# Designing a minibinder against an SH3 domain-containing protein

The target is an SH3 domain-containing protein from Pseudomonadota.

Target sequence (possibly a single domain): MIRTITRFILSLSLACLLGATAAKADEAAQCRARDGTYLTGVILHGPFYVHAREYRHGVALSHTKILLRAADGQIYDIRADNVFAAGYDAAPGRVPAPLSGMRHGDLLSLCGKTYQTRSGRMGMDWVHINCGDTPRHNAPNGWLKEIGPAMTPGRNLESSEEYCSLW

Starting binder sequence: GSSSKKPSPEKLERIKKAIARYEKMIASGKLPEEDALFLKLLIAALELAMEDGDVNSKRIERILNA

Folding the sequences together gives this model.
Amino acid sequence: MIRTITRFILSLSLACLLGATAAKADEAAQCRARDGTYLTGVILHGPFYVHAREYRHGVALSHTKILLRAADGQIYDIRADNVFAAGYDAAPGRVPAPLSGMRHGDLLSLCGKTYQTRSGRMGMDWVHINCGDTPRHNAPNGWLKEIGPAMTPGRNLESSEEYCSLW
Amino acid sequence: GSSSKKPSPEKLERIKKAIARYEKMIASGKLPEEDALFLKLLIAALELAMEDGDVNSKRIERILNA
């Protein structure tokens, strides 16, 4: 009885681990199909508001910055375009919801475009939908998702289509 | 509510054992790359929790009980 219960418990633990692993594999394939680079990690710092250096048709192209310790061992400077967050209009000069809900220690699933910053640290942007006729050629159809306590990715926080007409 | 209280020795030992288990699985070379990356994410979460001294969250408990 005790040996049988112990074996059953270990099998359930392995099944849970394999199940979570399968869900992550699906996301990597989805990201590749969306012309992106897949990344996961834990938030070290942020979210921080980065004021717009560019306006398009009167709309500020501001960003939210996060420093992420990625699963590959590197620290990434993540830049999310605030116009793709649903709460953009309600948050002039501030990190918009739902991006404002991110906290130190939160886990993220990302699909976007990596680059090397001037400091030599890795960066990632294009963590938003590619919603139209205007994004640059070869731009990813990306995402920024929180991985909740259930260890499964949530919804894309960078999925608002409100400002797709800017491009 | 502040959670700056030092983690118990028992909790730290559980975390270290989980990290060691995951590292052994990765080192085995038998995991698909995606599985190994997921385990590395779990390790990163556990290591940050120890650095912060904040080891009692629901996320950390779920990782430890996996």
């Amino acid at each position: 009885m005790i040996r049988t219960i112990t074996r059953f418990i270990l099998s359930l633990s392995l099944a849970c681990l394999l199940g979570a692993t399968a869900a992550k594999a699906d996301e990597a394939a989805q990201c590749r199909a969306r012309d992106g680079t897949y990344l996961t990690g834990v938030i070290l710092h942020g979210p921080f508001y980065v004021h717009a250096r560019e306006y398009r048709h009167g709309v500020a192209l501001s960003h939210t910055k996060i420093l992420l310790r990625a699963a590959d061992g590197q620290i990434y400077d993540i830049r999310a375009d605030n116009v793709f967050a649903a709460g953009y209009d309600a948050a002039p000069g501030r990190v918009p919801a739902p991006l404002s809900g991110m906290r130190h220690g939160d886990l993220l699933s990302l699909c976007g475009k990596t680059y090397q910053t001037r400091s030599g640290r890795m960066g990632m942007d294009w963590v938003h939908i590619n919603c139209g006729d205007t994004p640059r050629h070869n731009a990813p159809n990306g995402w920024l998702k929180e991985i909740g306590p259930a260890m499964t990715p949530g919804r894309n926080l960078e999925s608002s289509e409100e400002y797709c007409s800017l491009w | 509510g502040s959670s700056s209280k030092k983690p118990s020795p028992e909790k730290l030992e559980r975390i270290k054992k989980a990290i060691a288990r995951y590292e052994k699985m990765i080192a085995s070379g038998k995991l698909p790359e995606e599985d190994a990356l997921f385990l590395k994410l779990l390790i990163a979460a556990l290591e940050l929790a120890m650095e912060d001294g904040d080891v009692n969250s629901k996320r950390i408990e779920r990782i430890l009980n996996a």

All structures and binding outcomes here are computed predictions, and none comes from an experiment.

## Design 1

Problem: In the starting binder, D35 grazes target T21, L41 rests against target T40, G41 and L107, and L48 meets target V42, L44 and H104. Should I expect D35->E/L41->A/L48->F to boost binding?

Solution: No, expect a steep decline. No reliable bound arrangement emerges, and the starting binder remains the parent, the best design so far. Alanine may leave a hollow at position 41, or phenylalanine may crowd position 48, but this design cannot separate the substitutions.

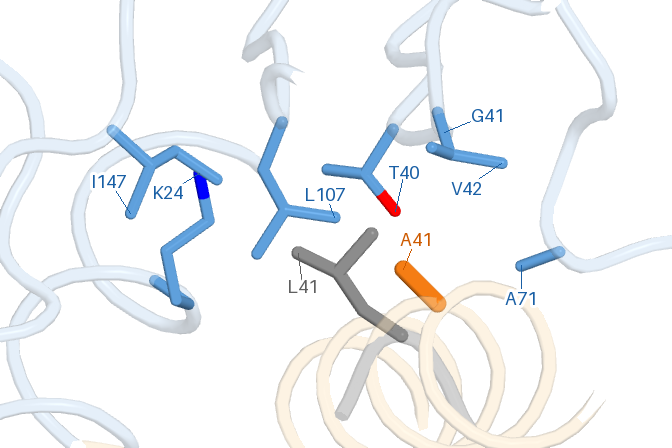
L41->A near target T40, G41 and L107, with the old side chain gray, the new one orange and target residues blue. Each close-up shows one of several predicted models, with close polar atoms joined by dashes; the description keeps to bonds found in a majority of the models.

## Design 2

Problem: Binder L41, in helix 2, lies against the target's strand residues T40, G41 and L107. Is the L41->Q variant a gain, a loss or neutral for predicted binding?

Solution: A large loss, and the parent stays. Again the binder cannot be placed with any certainty. Glutamine is close to leucine in size, so the likely trouble is burying a polar amide where the target favors a hydrophobic side chain.

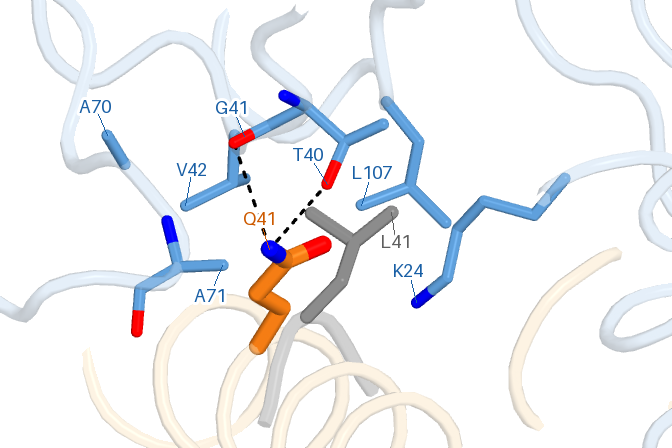
L41->Q beside target T40, G41, V42 and L107.

## Design 3

Problem: Binder Y22, in helix 1, has no lasting contact with the target, while L48 touches target V42, L44 and H104. Briefly, what does Y22->F/L48->V do to binding?

Solution: It improves predicted binding, and both substitutions enter the parent. F22 settles against target L14, while V48 keeps target V42 and L44 and trades H104 for R69. Dropping the hydroxyl may suit the nonpolar target L14, and valine may fit the strands more easily, though neither substitution is tested alone.

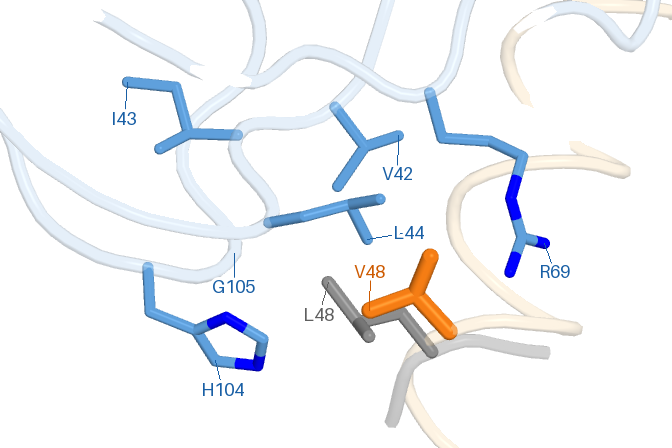
L48->V among target V42, L44, R69 and H104.

## Design 4

Problem: Binder K40 brushes target A71, and binder R62, in helix 3, hydrogen-bonds to the backbone of target P149. How does K40->R/R62->S rate: helps, hurts or neutral?

Solution: Neutral in the prediction, so the parent is kept. R40 leans on target A71, while S62 only skims target P149. Binder R59 moves its hydrogen bond from the backbone of target G105 to that of G148. The bond made by R62 seems dispensable, unless the new contacts offset its loss.

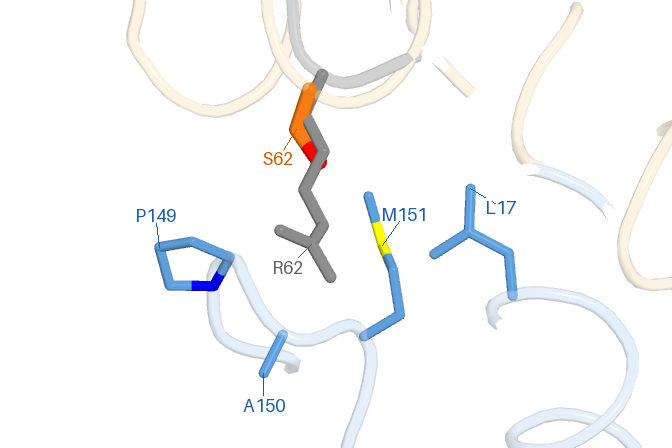
R62->S near target L17, P149, A150 and M151.

## Design 5

Problem: Binder R21 lightly touches target S11 and L14, F22 rests on target L14, and V48 sits against target V42, L44 and R69. Does R21->V/F22->W/V48->I make the binder–target association less stable?

Solution: Yes, the modelled association becomes far less stable, and the parent stands. I48 keeps the same partners, but neither V21 nor W22 holds a contact with the target. This points toward helix 1, where tryptophan may be too bulky, although crowding by isoleucine cannot be excluded.

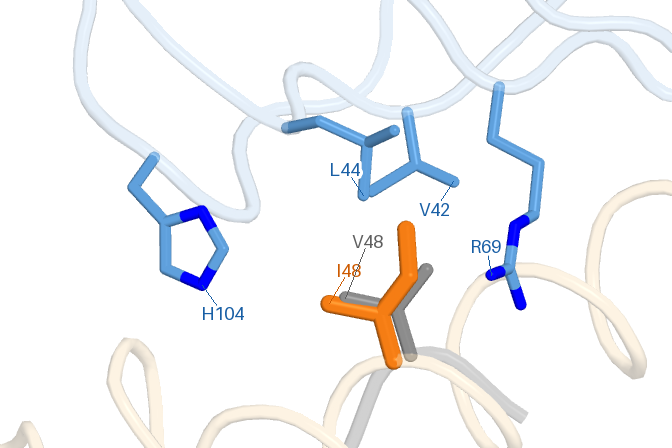
V48->I with target V42, L44, R69 and H104.

## Design 6

Problem: Binder F38 lies against target L17, L18 and M151. Binder K40 just reaches target A71, and binder A44 grazes target V42, R69 and A70. Does F38->Q/K40->R/A44->T make this a better binder?

Solution: No, it is predicted to be about the same, and the parent stays. Q38 hydrogen-bonds to the backbone of target L17 and still meets L18, T44 presses on target V42 and R69, and R40 stays marginal. Binder L39 and L42 gain target L18 and M151, respectively, while binder R59 loses its bond to target G105. The added contacts may compensate for the missing ring.

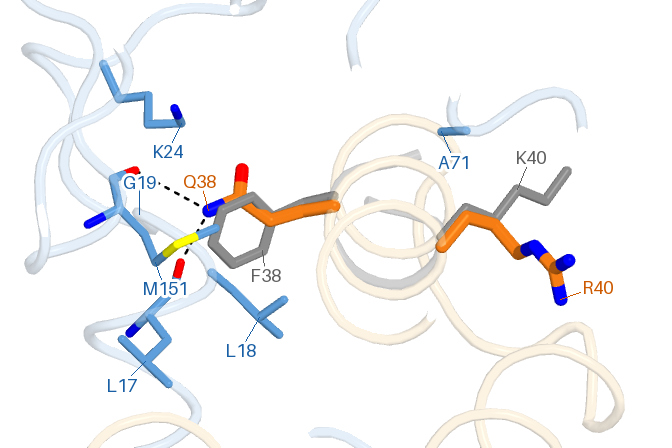
F38->Q/K40->R near target L17, L18, A71 and M151.

## Design 7

Problem: Binder K40 sits at the edge of target A71. The binder's last residue, A66, touches target L14 and makes a backbone hydrogen bond to target S11. Should I expect K40->M/A66->Q to boost binding?

Solution: No, expect little change, so neither substitution is kept. M40 rests on target A71, Q66 makes no lasting contact, and the binder shifts on the target. A small gain in helix 2 may balance a small loss at the terminus.

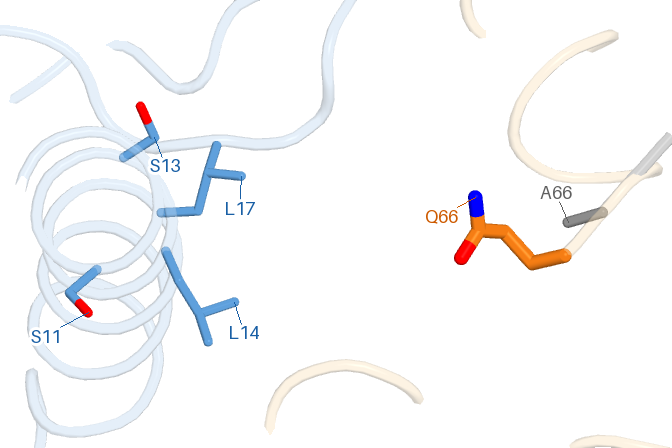
A66->Q near target S11, S13, L14 and L17.

## Design 8

Problem: Binder F22 meets target L14, and binder E51 forms a salt bridge with target R69. Binder R59 touches target L107 and hydrogen-bonds to the backbone of G105. Is F22->Y/E51->F/R59->L a gain, a loss or neutral for binding?

Solution: Neutral, as computed, and the parent is unchanged. Y22 still meets target L14, so the hydroxyl appears tolerable. F51 finds no stable partner, while L59 lies against target L107 and M151. Binder V48 swaps target L44 and R69 for H104, binder V55 gains target H104 and G105, and binder D52 loses its hydrogen bond to H104. New nonpolar contacts plausibly make up for the lost polar ones.

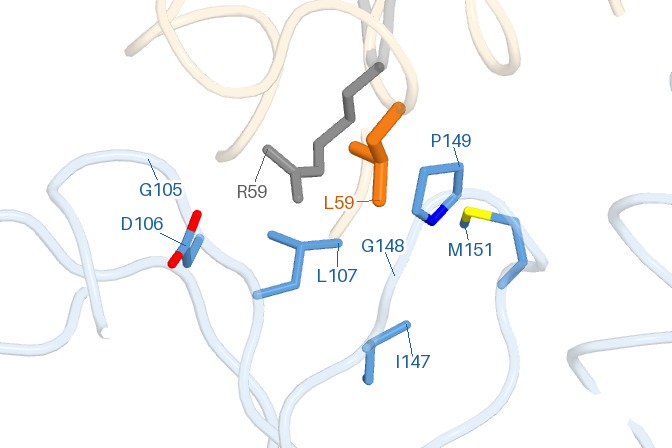
R59->L beside target G105, D106, L107 and M151.

## Design 9

Problem: Binder L37 and K40 both make only glancing contact with target A71, and binder R62 bonds to the backbone of target P149. Briefly, what does L37->M/K40->R/R62->F do to binding?

Solution: It improves predicted binding, and this design becomes the parent. M37 reaches target A71 and D72, R40 rests on A71, and F62 nestles among target L17, A150 and M151. Binder L39, L42 and A45 also gain contacts, while V48 and R59 give some up. An aromatic ring on that hydrophobic patch is an appealing explanation, but the gain belongs to the three substitutions together.

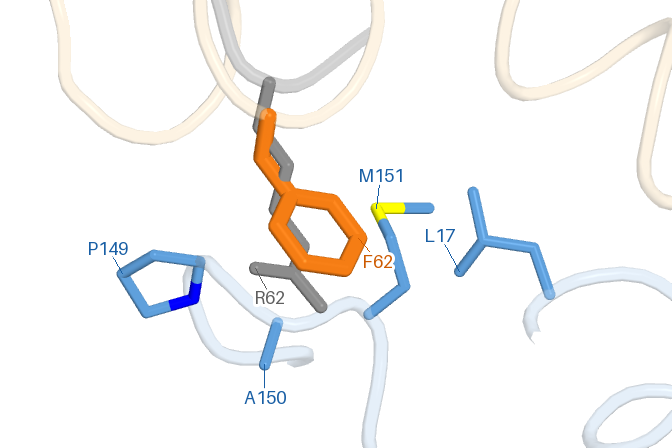
R62->F among target L17, P149, A150 and M151.

## Design 10

Problem: Binder E34, early in helix 2, sits against A25 on a target helix. How does E34->L rate: helps, hurts or neutral?

Solution: It hurts predicted binding and is dropped. L34 touches target A25 and A28, and binder A44 gains target R69. However, binder M37 leaves target A71 and D72, and binder E47 no longer lies closely against R69. A local hydrophobic gain may come at the cost of how the rest of the helix sits.

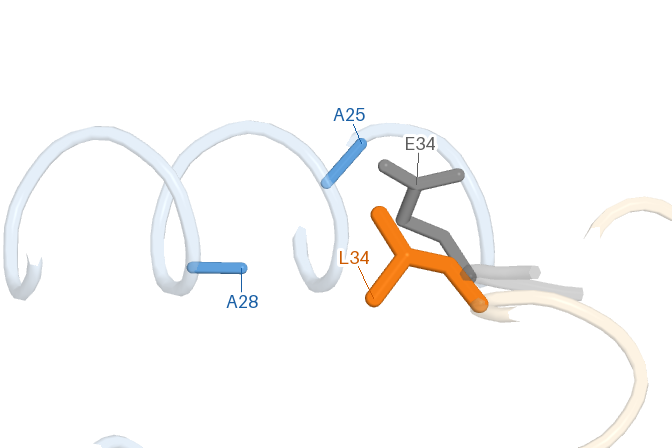
E34->L next to target A25 and A28.

## Design 11

Problem: Binder R21 skims target S11 and L14, while binder E47 both lies along target R69 and forms a salt bridge with it. Does R21->L/E47->D make the association less stable?

Solution: Yes, it is predicted to become less stable, so the parent holds. L21 has no persistent contact, and D47 keeps the salt bridge without the accompanying packing. Binder A45, R59 and A66 lose contacts with target L107, P149 and S11, respectively. Aspartate may be too short despite its matching charge, though losing R21 could also matter.

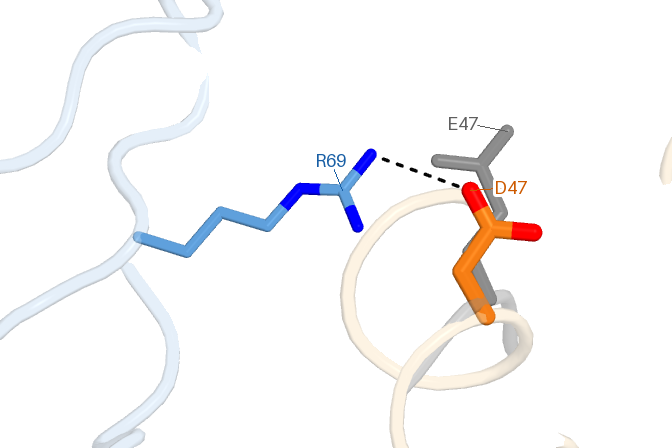
E47->D facing target R69.

## Design 12

Problem: Binder K6 lies in a loop near the N terminus and makes no sustained contact with the target. Does K6->P make this a better binder?

Solution: No, its predicted binding is essentially no different, and the parent keeps lysine. P6 does not engage the target either, which probably explains why stiffening the backbone and removing a charge here matter little.

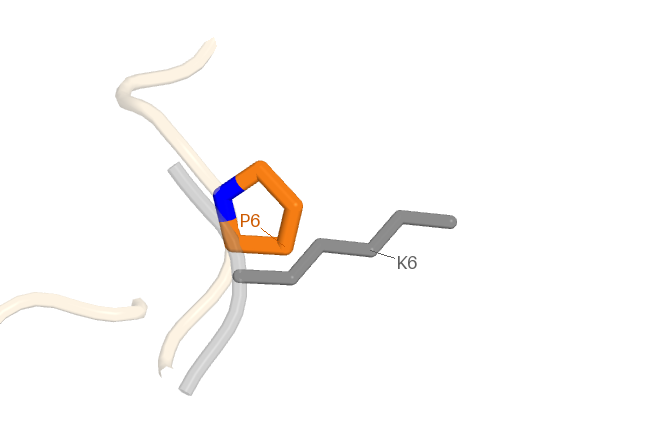
K6->P, with no target residue near enough to be drawn.

## Design 13

Problem: Binder M37 touches target A71 and D72, and its neighbor F38 sits among target L17, T21, K24 and M151. Should I expect M37->V/F38->W to boost binding?

Solution: No, expect a sharp decline, leaving the parent in place. V37 hardly reaches target A71, and W38 exchanges target L17 for I147. Binder V48 regains target L44, but binder F22, A45 and R59 each lose a contact. The larger ring may wedge the surfaces apart, and valine lacks methionine's reach and is less comfortable in a helix.

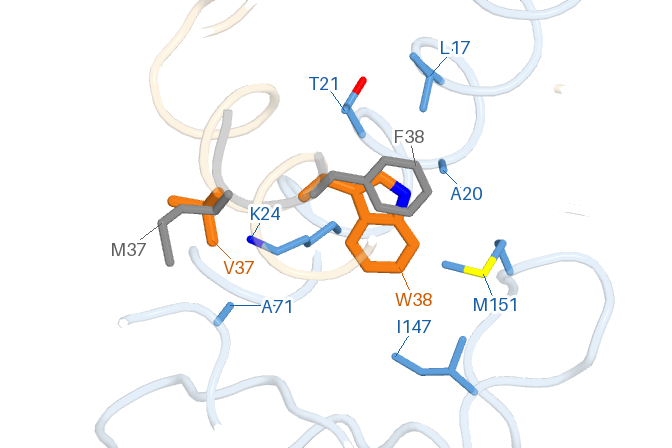
M37->V/F38->W near target L17, T21, K24, A71, I147 and M151.

## Design 14

Problem: Binder M37 spans target A71 and D72, while binder D52 rests against target H104 and hydrogen-bonds to it. Is M37->I/D52->T a gain, a loss or neutral for binding?

Solution: A predicted loss, and neither substitution is carried forward. I37 only brushes target A71, and T52 touches target H104 without the hydrogen bond. Binder E34 gains target T21, but binder A45, E47 and R59 shed contacts. Both new side chains branch close to the backbone, which may suit this helix poorly.

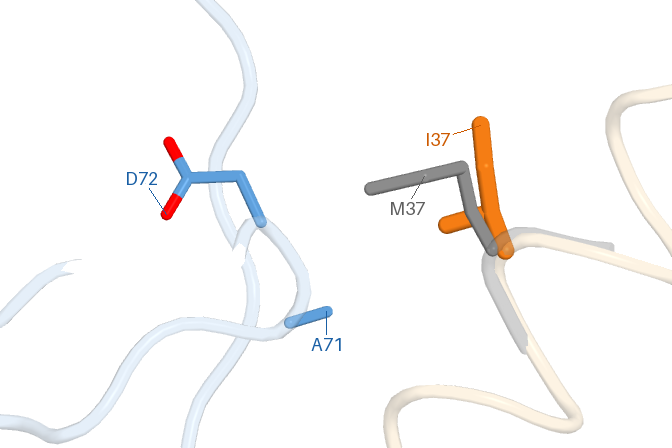
M37->I beside target A71 and D72.

## Design 15

Problem: Binder D35 touches target L18 and hydrogen-bonds to T21, and binder D52 hydrogen-bonds to target H104. Briefly, what does D35->M/D52->L do to binding?

Solution: It impairs predicted binding, so the parent remains. M35 and L52 keep those neighbors but cannot replace the hydrogen bonds. Binder F38 and V48 gain contacts, yet binder F22 and M25 leave target L14, and binder L39 leaves target L18. The bond from D35 may help align the binder with that target helix.

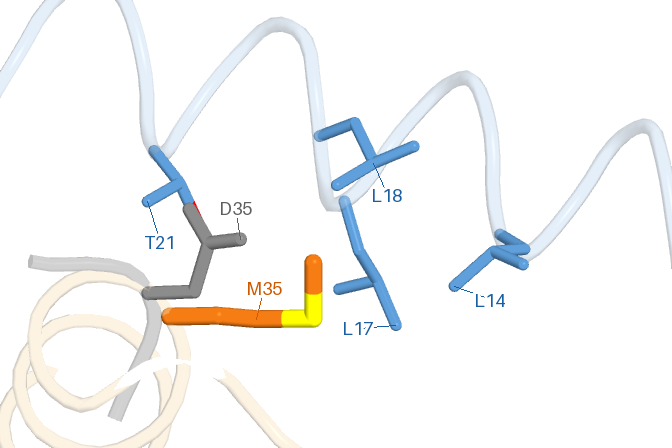
D35->M near target L14, L17, L18 and T21.

## Design 16

Problem: Binder D52, late in helix 2, lies against the target's loop residue H104 and shares a hydrogen bond with it. How does D52->S rate: helps, hurts or neutral?

Solution: It helps predicted binding, and S52 joins the parent. Serine touches target H104 without the hydrogen bond. Binder V48 regains target L44 and binder R59 bonds again to the backbone of target G105, while the contacts of binder A45 with target L107 and R59 with target P149 lapse. A small side chain may let this end settle better. Losing the H104 bond is therefore unlikely by itself to explain the designs with bulkier threonine or leucine.

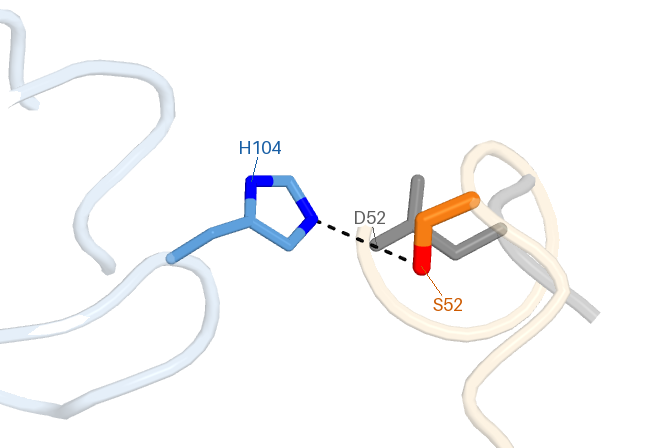
D52->S next to target H104.

## Design 17

Problem: Binder D35 meets target L18 and bonds to T21, binder E47 forms a salt bridge with target R69, and binder F62 lies among target L17, A150 and M151. Does D35->R/E47->I/F62->W make the association less stable?

Solution: Yes, the computed association is less stable, and the parent is retained. R35 touches target T21 without a hydrogen bond, I47 meets target R69 without a salt bridge, and W62 loses target L17. Binder F22 and M25 also come away from target L14. Lost polar pairing and added bulk could each contribute.

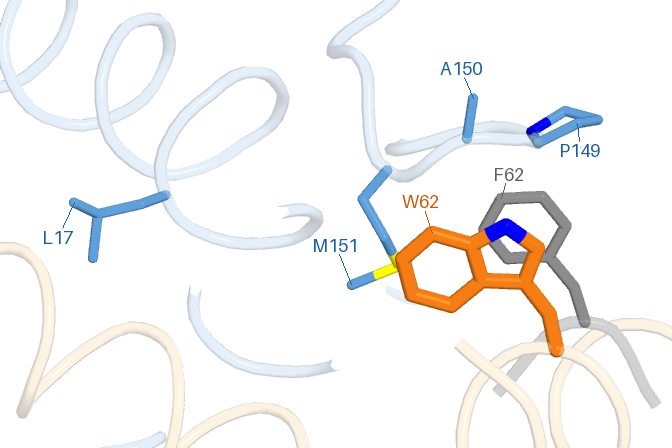
F62->W near target L17, P149, A150 and M151.

## What the predictions favor

Design 16 is the best overall, with far better predicted binding than the start. It carries Y22->F/L37->M/K40->R/L48->V/D52->S/R62->F.

Final binder sequence: GSSSKKPSPEKLERIKKAIARFEKMIASGKLPEEDAMFLRLLIAALEVAMESGDVNSKRIEFILNA

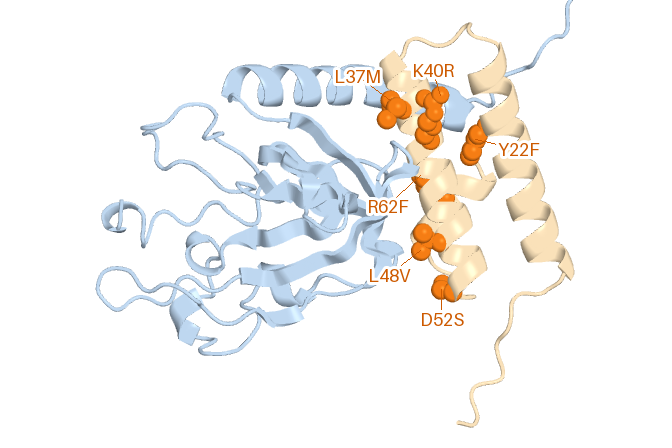
The final complex, with the target pale blue, the binder pale orange and side chains that differ from the start as orange spheres.

Binder helix 2 carries most of the modelled interface, and single substitutions give the firmest advice. The predictions favor hydrophobic leucine over glutamine at binder position 41, against target T40, G41 and L107. They also favor a small serine at 52, beside target H104, and glutamate over leucine at 34.

Combined substitutions support more tentative preferences. These are a long, flexible methionine at binder position 37 for target A71 and D72, a compact valine at 48 for target V42 and L44, and phenylalanine at 62 for target L17, A150 and M151. Binder F22 and F38 cover the target helix around L14 and L17, although tyrosine and glutamine, respectively, appear in neutral designs. Among polar contacts, the predictions lean toward keeping binder D35 for target T21 and binder E47 for target R69.

They argue against tryptophan at binder positions 22, 38 and 62, valine or isoleucine at 37, and a small or polar residue at 41. Added bulk or hydrophobicity is no general remedy here, since a new contact in one place often comes with losses elsewhere.